Swaps in an antibody Fv against a Bacillales oxidoreductase

The target is an SDR family NAD(P)-dependent oxidoreductase from Bacillales, possibly just one domain of it.

Target sequence: MNTQQKVWFITGCSTGFGRELAEKVIESGYKVVASARKLEAIQDLKELNEENVITVALDVTEKDQVQAAVDKAVKEFGRIDVLVNNAGIGYFGAVEE

Starting Fv, with heavy chain (HC) and light chain (LC) each numbered sequentially: VH: EVQLVESGGGLVQPGGSLRLSCAASGLTISYHHMSWVRQAPGKGLEWVSVFAYDGNTNNADSVKGRFTISRDNSKNTLYLQMNSLRAEDTAVYYCARQNGSNIFGVWGQGTTVTVSS VL: DIQMTQSPSSLSASVGDRVTITCRASQSIGTKLNWYQQKPGKAPKLLIYAASQLRSGVPSRFSGSGSGTDFTLTISSLQPEDFAIYYCQESSSPGFAVTFGPGTKVDIK

Predicted structure:
Amino acid sequence: MNTQQKVWFITGCSTGFGRELAEKVIESGYKVVASARKLEAIQDLKELNEENVITVALDVTEKDQVQAAVDKAVKEFGRIDVLVNNAGIGYFGAVEE
Amino acid sequence: EVQLVESGGGLVQPGGSLRLSCAASGLTISYHHMSWVRQAPGKGLEWVSVFAYDGNTNNADSVKGRFTISRDNSKNTLYLQMNSLRAEDTAVYYCARQNGSNIFGVWGQGTTVTVSS
Amino acid sequence: DIQMTQSPSSLSASVGDRVTITCRASQSIGTKLNWYQQKPGKAPKLLIYAASQLRSGVPSRFSGSGSGTDFTLTISSLQPEDFAIYYCQESSSPGFAVTFGPGTKVDIK
């Protein structure tokens, strides 16, 4: 019936703004796809809520990795509602244009 | 599996020193803020010190100038150097991972420090 | 500094009872409050974060509510394994400093 739980996709989640944002979004109860170049740096984001969080290794400058991450997000959560490209200019920037 | 294992506790006289260790496995401590939290016998929990992932540190006022937190990334180990120990420092000392929102999601089982004449 | 209080300091209840524990902060902390369970001889374990969010793996009989200064942990149907001390903890203080509440001991009759 009500399917209003938003799905966030956030790049650059290992440290800094991207990590702080990911933590706040998880704590607010939203679904999150969190990405970083190394999965080990972000795997702890799932500890609070495994159901609402998926983590992906992603270099935003690699087209095939961007496509695979988007496919995984849609497969697991069915949608992407909010995209935060914190990692900088890459294929996400080109796609959004 | 994530584990934090504390060691180095024991019996020490007032004015003495101890160094506590916290060996981590299943996580890389350099990605995280790592903290010490203590509990005196029959009492509640008290935050003691943090080593932020970026190298910044902070200590509770009750231990400033006496305790020094440090980290050895190559050994994946957190330390607490405790100097000028007092009877009121008697406690179980827990190592914990603290996230950026001050949530403590992973705890060790603790090591006991007793400061007594 | 933020002062934390909890009420009651201890209670006894029967298996199946609804148990309510309150936590009060000396100033508004929004929803920046966490709850921990500690069993005798064991480390604390996170139950609830951000006032009302249940940690993965925690039984659904646990719930949290409140915002501002007044917070509640509820156990909807007390089980024998819920014998423990429960601590609230504010997460609003700067510099990674935190304050824990004094604890509420729950005994099973």
């Amino acid at each position: 019936m009500n399917t209003q739980q938003k799905v966030w996709f956030i790049t650059g989640c290992s440290t800094g703004f991207g990590r702080e944002l990911a933590e706040k979004v998880i704590e607010s109860g939203y679904k999150v796809v969190a990405s970083a170049r190394k999965l080990e740096a972000i795997q702890d984001l799932k500890e609070l809520n495994e159901e609402n969080v998926i983590t992906v290794a992603l270099d935003v400058t690699e087209k095939d990795q961007v496509q695979a991450a988007v496919d995984k997000a849609v497969k697991e959560f069915g949608r992407i509602d909010v995209l935060v490209n914190n990692a900088g200019i890459g294929y996400f920037g080109a796609v959004e244009e | 599996e994530v584990q934090l294992v504390e060691s180095g506790g024991g019996l020490v006289q007032p004015g003495g020193s101890l160094r506590l260790s916290c060996a981590a496995s299943g996580l890389t401590i350099s990605y995280h803020h790592m903290s010490w939290v203590r509990q005196a016998p029959g009492k509640g929990l008290e935050w003691v010190s943090v080593f932020a992932y970026d190298g910044n540190t902070n200590n509770a006022d009750s231990v400033k100038g006496r305790f020094t937190i440090s980290r050895d990334n190559s050994k994946n180990t957190l330390y607490l150097q405790m100097n000028s120990l007092r009877a009121e420092d008697t406690a179980v000392y827990y190592c914990a991972r603290q996230n950026g929102s001050n949530i403590f999601g992973v705890w060790g089982q603790g090591t006991t420090v007793t400061v007594s004449s | 500094d933020i002062q934390m209080t909890q009420s009651p300091s201890s209670l006894s209840a029967s298996v199946g009872d609804r148990v309510t524990i309150t936590c009060r902060a000396s100033q508004s902390i929004g929803t920046k409050l966490n709850w921990y369970q500690q069993k005798p001889g064991k480390a604390p374990k996170l139950l609830i974060y951000a006032a009302s969010q249940l940690r993965s793996g925690v039984p659904s009989r646990f719930s949290g509510s409140g915002s501002g200064t007044d917070f509640t942990l509820t156990i909807s149907s007390l089980q024998p394994e819920d014998f423990a001390i429960y601590y609230c903890q504010e997460s609003s203080s700067p510099g990674f400093a935190v304050t824990f509440g004094p604890g509420t001991k729950v005994d099973i009759k």

Nothing here was assayed; every structure and every effect on binding is a model's prediction.

1. The first variant combines HC Y53L and S101D with LC Y49F and L54V. In the starting sequence, HC Y53 rests on target T15, HC S101 hydrogen-bonds to target E27, LC Y49 lies against target E27 and L48, and LC L54 grazes L48. So here's the deal with this variant: it is predicted to bind worse. The Fv docks differently, with HC L53 off the target, HC D101 salt-bridged to target K31, LC F49 on target E51 and LC V54 brushing target E50. Repulsion between the new aspartate and E27 may contribute, though no swap is isolated. The start remains the parent sequence.

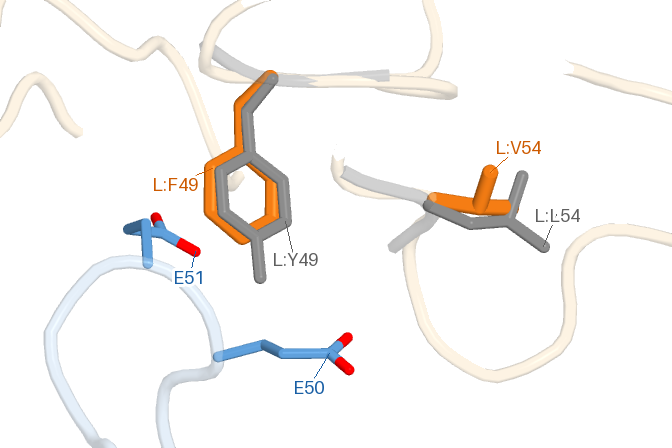
LC Y49F and L54V near target E50 and E51, with the old binder laid onto the new pose, old side chains gray, new ones orange and target residues blue. Throughout, dashed lines are the polar contacts of just the one model drawn; only those that persist from model to model count as bonds in the text.

2. Next come HC Y31G, N99P and S101G. HC Y31 packs against target A41, and HC N99 against target E23, beside the bond from HC S101 to E27. The binder bearing these swaps is modelled to stick less well than the parent sequence, and is dropped. HC G31 loses touch, P99 only skims target E23 and E27, and G101 reaches E27 through its backbone. The pose shifts, bringing HC H33 and Y53 onto target E20 but HC R97 close to target R19. Lost packing and those neighboring positive charges could both be costly.

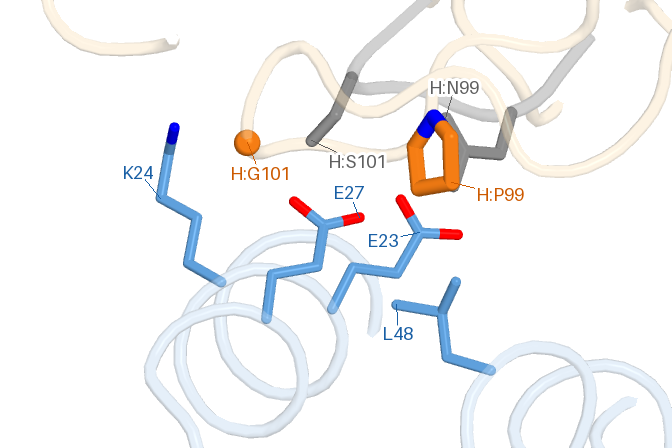
HC N99P and S101G with target E23, K24, E27 and L48.

3. LC Y49W enlarges the framework ring that covers target E27 and L48. The swap is expected to weaken binding, so the tyrosine stays. Tryptophan keeps those contacts, adds target I26 and hydrogen-bonds to the L48 backbone, while HC N99 gains a bond to target E23. However, HC S101 and I103 let go of E27, and I103 also leaves L48. The larger ring probably makes its contacts at the expense of CDR-H3.

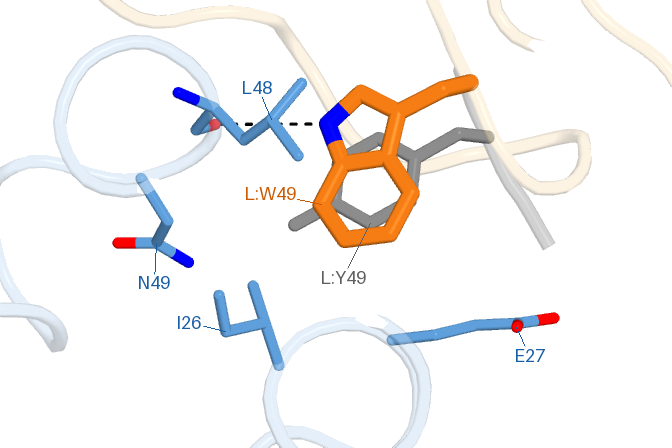
LC Y49W with target I26, E27, L48 and N49.

4. This variant joins HC Y31G and R97K to LC Y49F and R55T. The two tyrosines cover target A41, E27 and L48; HC R97 leans on target D44 and salt-bridges to target E47; LC R55 lightly meets E47 and L48. The predicted effect on binding is strongly detrimental, and the parent sequence stands. No reliable pose emerges. Lysine keeps the charge but lacks arginine's flat guanidinium group, which might matter here, although any of the swaps could be responsible.

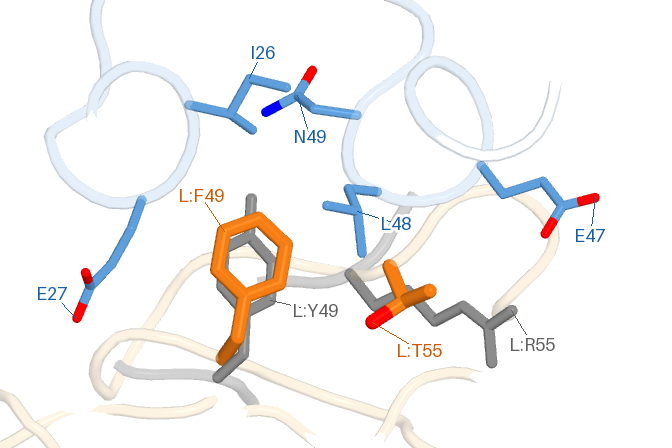
LC Y49F and R55T with target I26, E27, E47, L48 and N49.

5. LC T31P changes a CDR-L1 residue with no lasting target contact. This variant is predicted to bind about the same, and is not adopted. Proline also stays clear of the target, though LC R55 picks up a hydrogen bond to the backbone of target E47. The loop apparently tolerates the rigid ring.

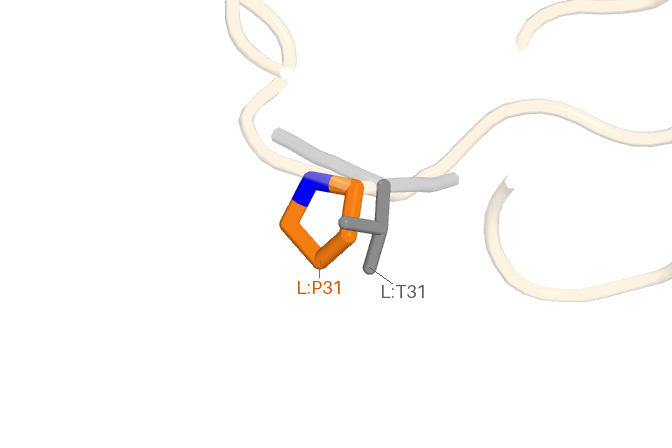
LC T31P, with no target residue near enough to draw.

6. LC T31P returns with LC G30D and HC H32F and Y53D. HC H32 sits on target D44 and HC Y53 on target T15, while neither LC residue holds a contact. The binder bearing this set is modelled to stick better, and becomes the parent sequence. HC F32 spans target A41 and D44, and the other new residues make no persistent contact. The HC G26 backbone bonds to target Q43, and LC A50 settles on target E27. Phenylalanine plausibly suits the small nonpolar patch at A41, but the gain belongs to the whole set.

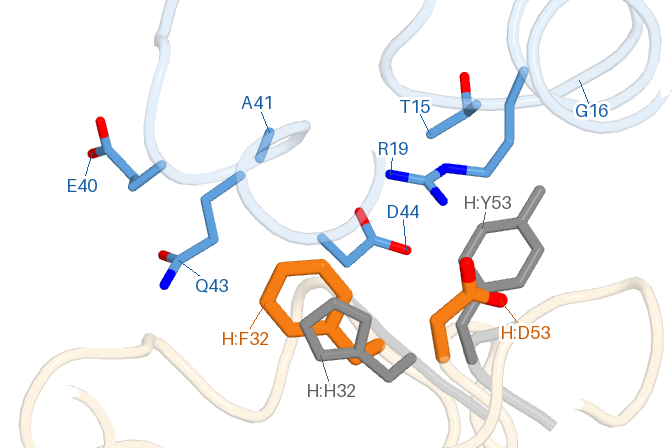
HC H32F and Y53D with target T15, R19, A41, Q43 and D44.

7. HC Y31F removes the hydroxyl from a ring now lying on target E40 and A41. It is expected to leave binding essentially as is, and the parent sequence keeps tyrosine. Phenylalanine covers the same residues, suggesting that the ring does the work.

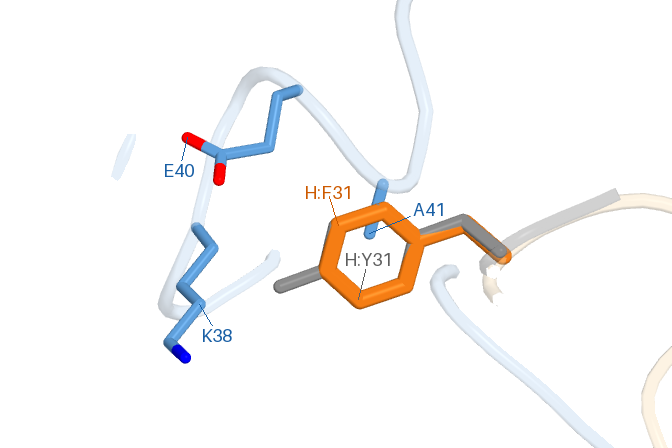
HC Y31F with target K38, E40 and A41.

8. HC I103P replaces a CDR-H3 side chain packed against target E27 and L48. The computed effect on binding is favorable, and proline is carried forward. It makes only glancing contact with L48, but the loop's contacts rearrange. HC N99 leaves target E23 to pack on target D44 and L48 and bond to the D44 backbone. HC G100 releases E23, and HC S101 switches from E27 to E23. The benefit is probably indirect, with a compact, rigid residue setting the loop's shape.

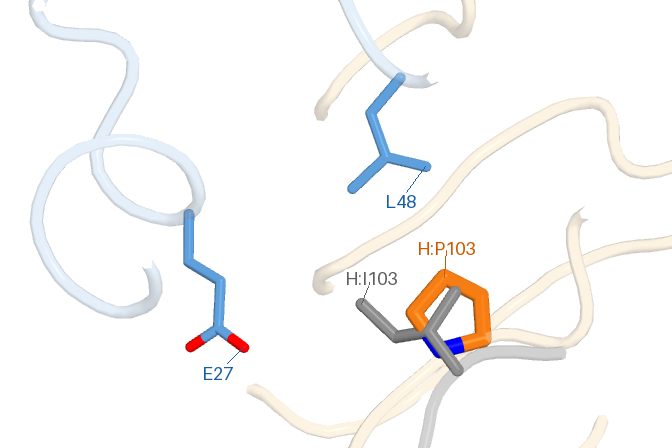
HC I103P with target E27 and L48.

9. Here HC N99R, S101V and P103R accompany LC Y49F. HC N99 holds target D44 and L48, HC S101 bonds to target E23, HC P103 skims L48, and LC Y49 covers target I26 and L48. This variant is predicted to bind far worse, and is discarded. It has no dependable pose. Arginines might seem suited to such an acidic surface, but they may not fit here, and valine cannot make serine's side-chain hydrogen bond.

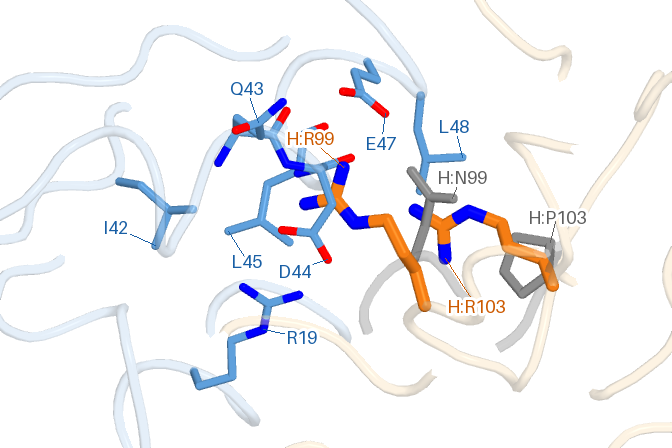
HC N99R and P103R laid onto the parent's pose, near target R19, D44, E47 and L48.

10. HC Y31K and S101W are paired with LC Y49L and L54S. HC Y31 rests on target E40 and A41, HC S101 bonds to target E23, LC Y49 covers target I26 and L48, and LC L54 brushes target L48 and N49. The binder bearing them is modelled to stick much less well than the parent sequence, which is retained. It cannot be placed with confidence. Losing both tyrosine rings while forcing tryptophan into CDR-H3 may be too disruptive.

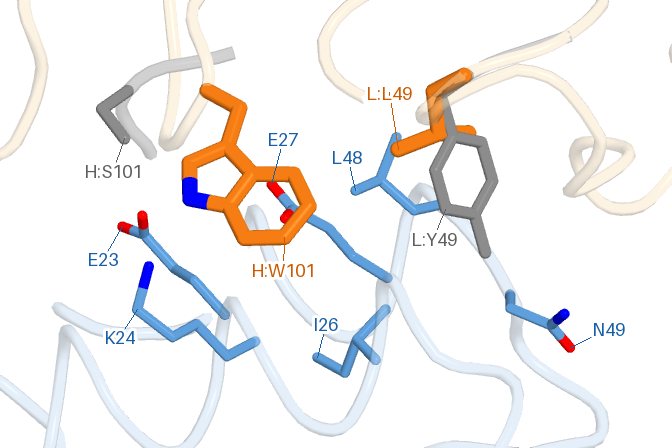
LC Y49L and HC S101W laid onto the parent's pose, near target E23, I26, E27 and L48.

11. HC P103H alone replaces the proline at the edge of target L48. It is expected to weaken binding severely, so proline stays. No convincing pose remains. Such a slight contact hardly explains the loss, which supports the idea that this position shapes CDR-H3 and tolerates a bulky polar ring poorly.

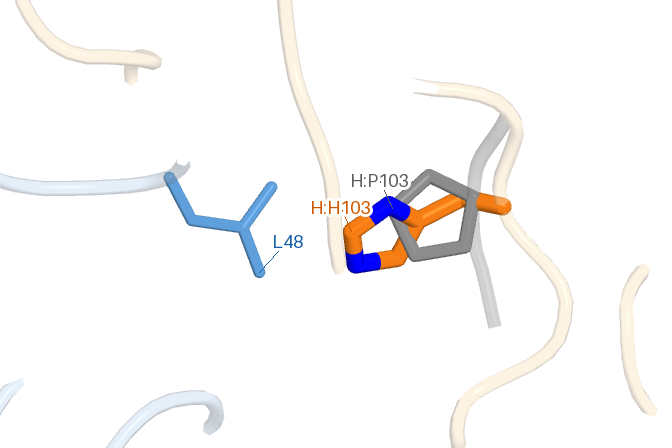
HC P103H laid onto the parent's pose, beside target L48.

12. This variant carries HC L27K with LC Q53M, R55Y and S56G. HC L27 grazes target Q43. LC Q53 packs against target E27 and bonds to its backbone, LC R55 lies on target L48, and LC S56 bonds to the backbones of L48 and target E50. The predicted effect on binding is detrimental, leaving the parent sequence unchanged. LC M53 still packs on E27, and LC Y55 covers target E47 and L48, but LC G56 and HC K27 make only faint contact. The hydrogen bonds from LC 53 and 56 disappear, as does that from HC G26 to Q43. A new bond from LC Y49 to the L48 backbone seemingly cannot compensate.

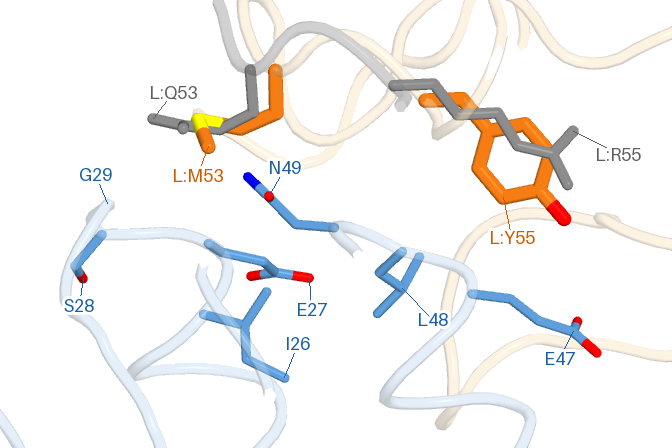
LC Q53M and R55Y with target I26, E27, E47 and L48.

13. HC S101L comes with LC L54Q and S92Y. HC S101 bonds to target E23 through both backbone and side chain, LC L54 skims target L48 and N49, and LC S92 has no stable contact. This variant is predicted to bind better, and takes over as the parent sequence. HC L101 keeps the backbone bond and packs against target E23, I26, E27 and L48, while LC Q54 and Y92 remain peripheral. HC T28 gains a bond to target E40 and LC Q53 one to the I26 backbone, although HC G26 and N102 lose theirs to target Q43 and E27. Leucine probably fits the nonpolar patch formed by I26, L48 and the glutamate stems, but it is not tested alone.

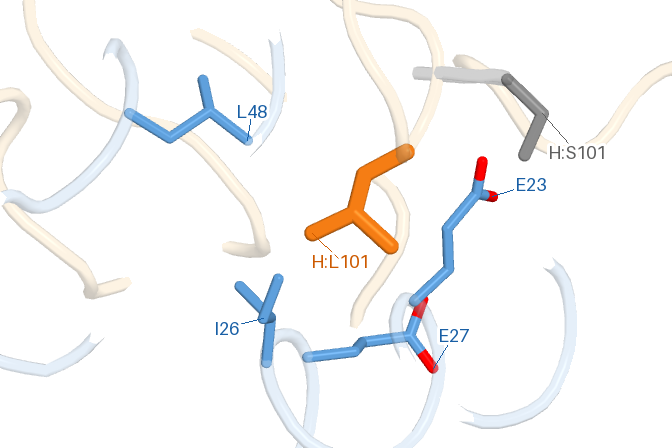
HC S101L with target E23, I26, E27 and L48, the old binder laid onto the new pose.

14. HC Y31F, R97E and P103W change the ring on target E40 and A41, the arginine on target D44 and E47, and the proline beside target L48. The binder bearing them is modelled to stick far worse than the parent sequence, and is set aside. No trustworthy pose is found. Y31F was neutral earlier, so the likelier causes are a glutamate facing acidic residues and a large ring at HC 103.

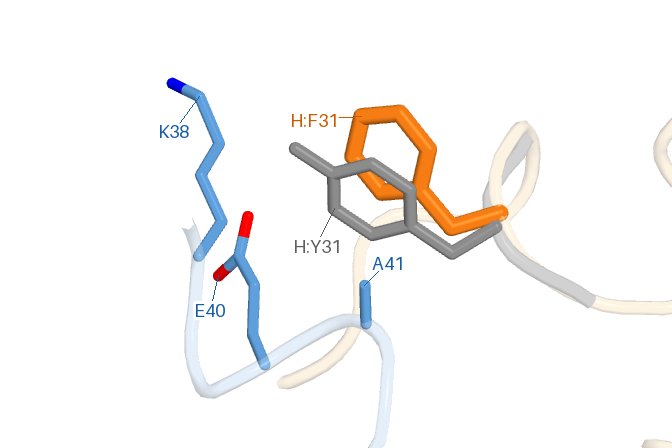
HC Y31F laid onto the parent's pose, near target K38, E40 and A41.

15. HC N99W and G100T are combined with LC Y49V. HC N99 packs on target D44 and L48 and bonds to target E47 and the D44 backbone. The HC G100 backbone bonds to D44, and LC Y49 covers L48 and bonds to target N49. These swaps are expected to weaken binding greatly, and are not kept. The model cannot settle on a pose. Added bulk may crowd CDR-H3, while valine has neither tyrosine's reach nor its hydroxyl.

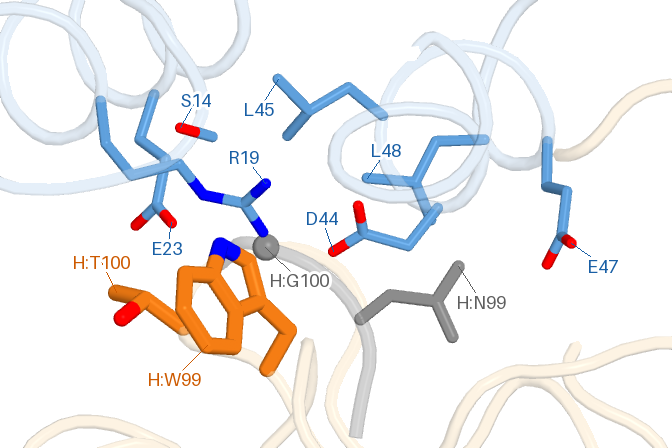
HC N99W and G100T laid onto the parent's pose, near target R19, E23, D44, E47 and L48.

The best design is variant 13, predicted to bind far better than the start and with a confidently modelled interface. It carries HC H32F, Y53D, S101L and I103P, and LC G30D, T31P, L54Q and S92Y.

Final sequence: VH: EVQLVESGGGLVQPGGSLRLSCAASGLTISYFHMSWVRQAPGKGLEWVSVFADDGNTNNADSVKGRFTISRDNSKNTLYLQMNSLRAEDTAVYYCARQNGLNPFGVWGQGTTVTVSS VL: DIQMTQSPSSLSASVGDRVTITCRASQSIDPKLNWYQQKPGKAPKLLIYAASQQRSGVPSRFSGSGSGTDFTLTISSLQPEDFAIYYCQESYSPGFAVTFGPGTKVDIK

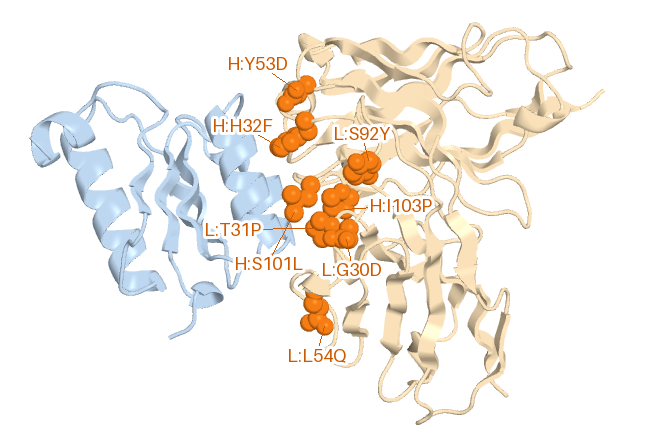
The final complex, with the target pale blue, the binder pale orange and side chains that differ from the start as orange spheres.

Against this acidic, mostly helical surface, the predictions favor nonpolar cover for target I26 and L48, surrounded by well-placed polar partners. In CDR-H3, that means leucine at HC 101, a compact proline at HC 103, and HC N99 and G100 hydrogen-bonding around target D44. Aromatic rings at HC 31 and 32 cover target A41, with tyrosine or phenylalanine serving at 31. HC R97 and LC K32 supply positive charges for target E47 and E27. Tyrosine at LC 49 lies on L48, while LC Q53 and S56 hydrogen-bond to the target backbone.

The predictions most clearly disfavor histidine at HC 103 and tryptophan at LC 49, each tested alone. Combined swaps also argue, less directly, against bulky residues at HC 99, 100 and 103, acidic ones at HC 97 or 101, and giving up the CDR-L2 hydrogen bonds.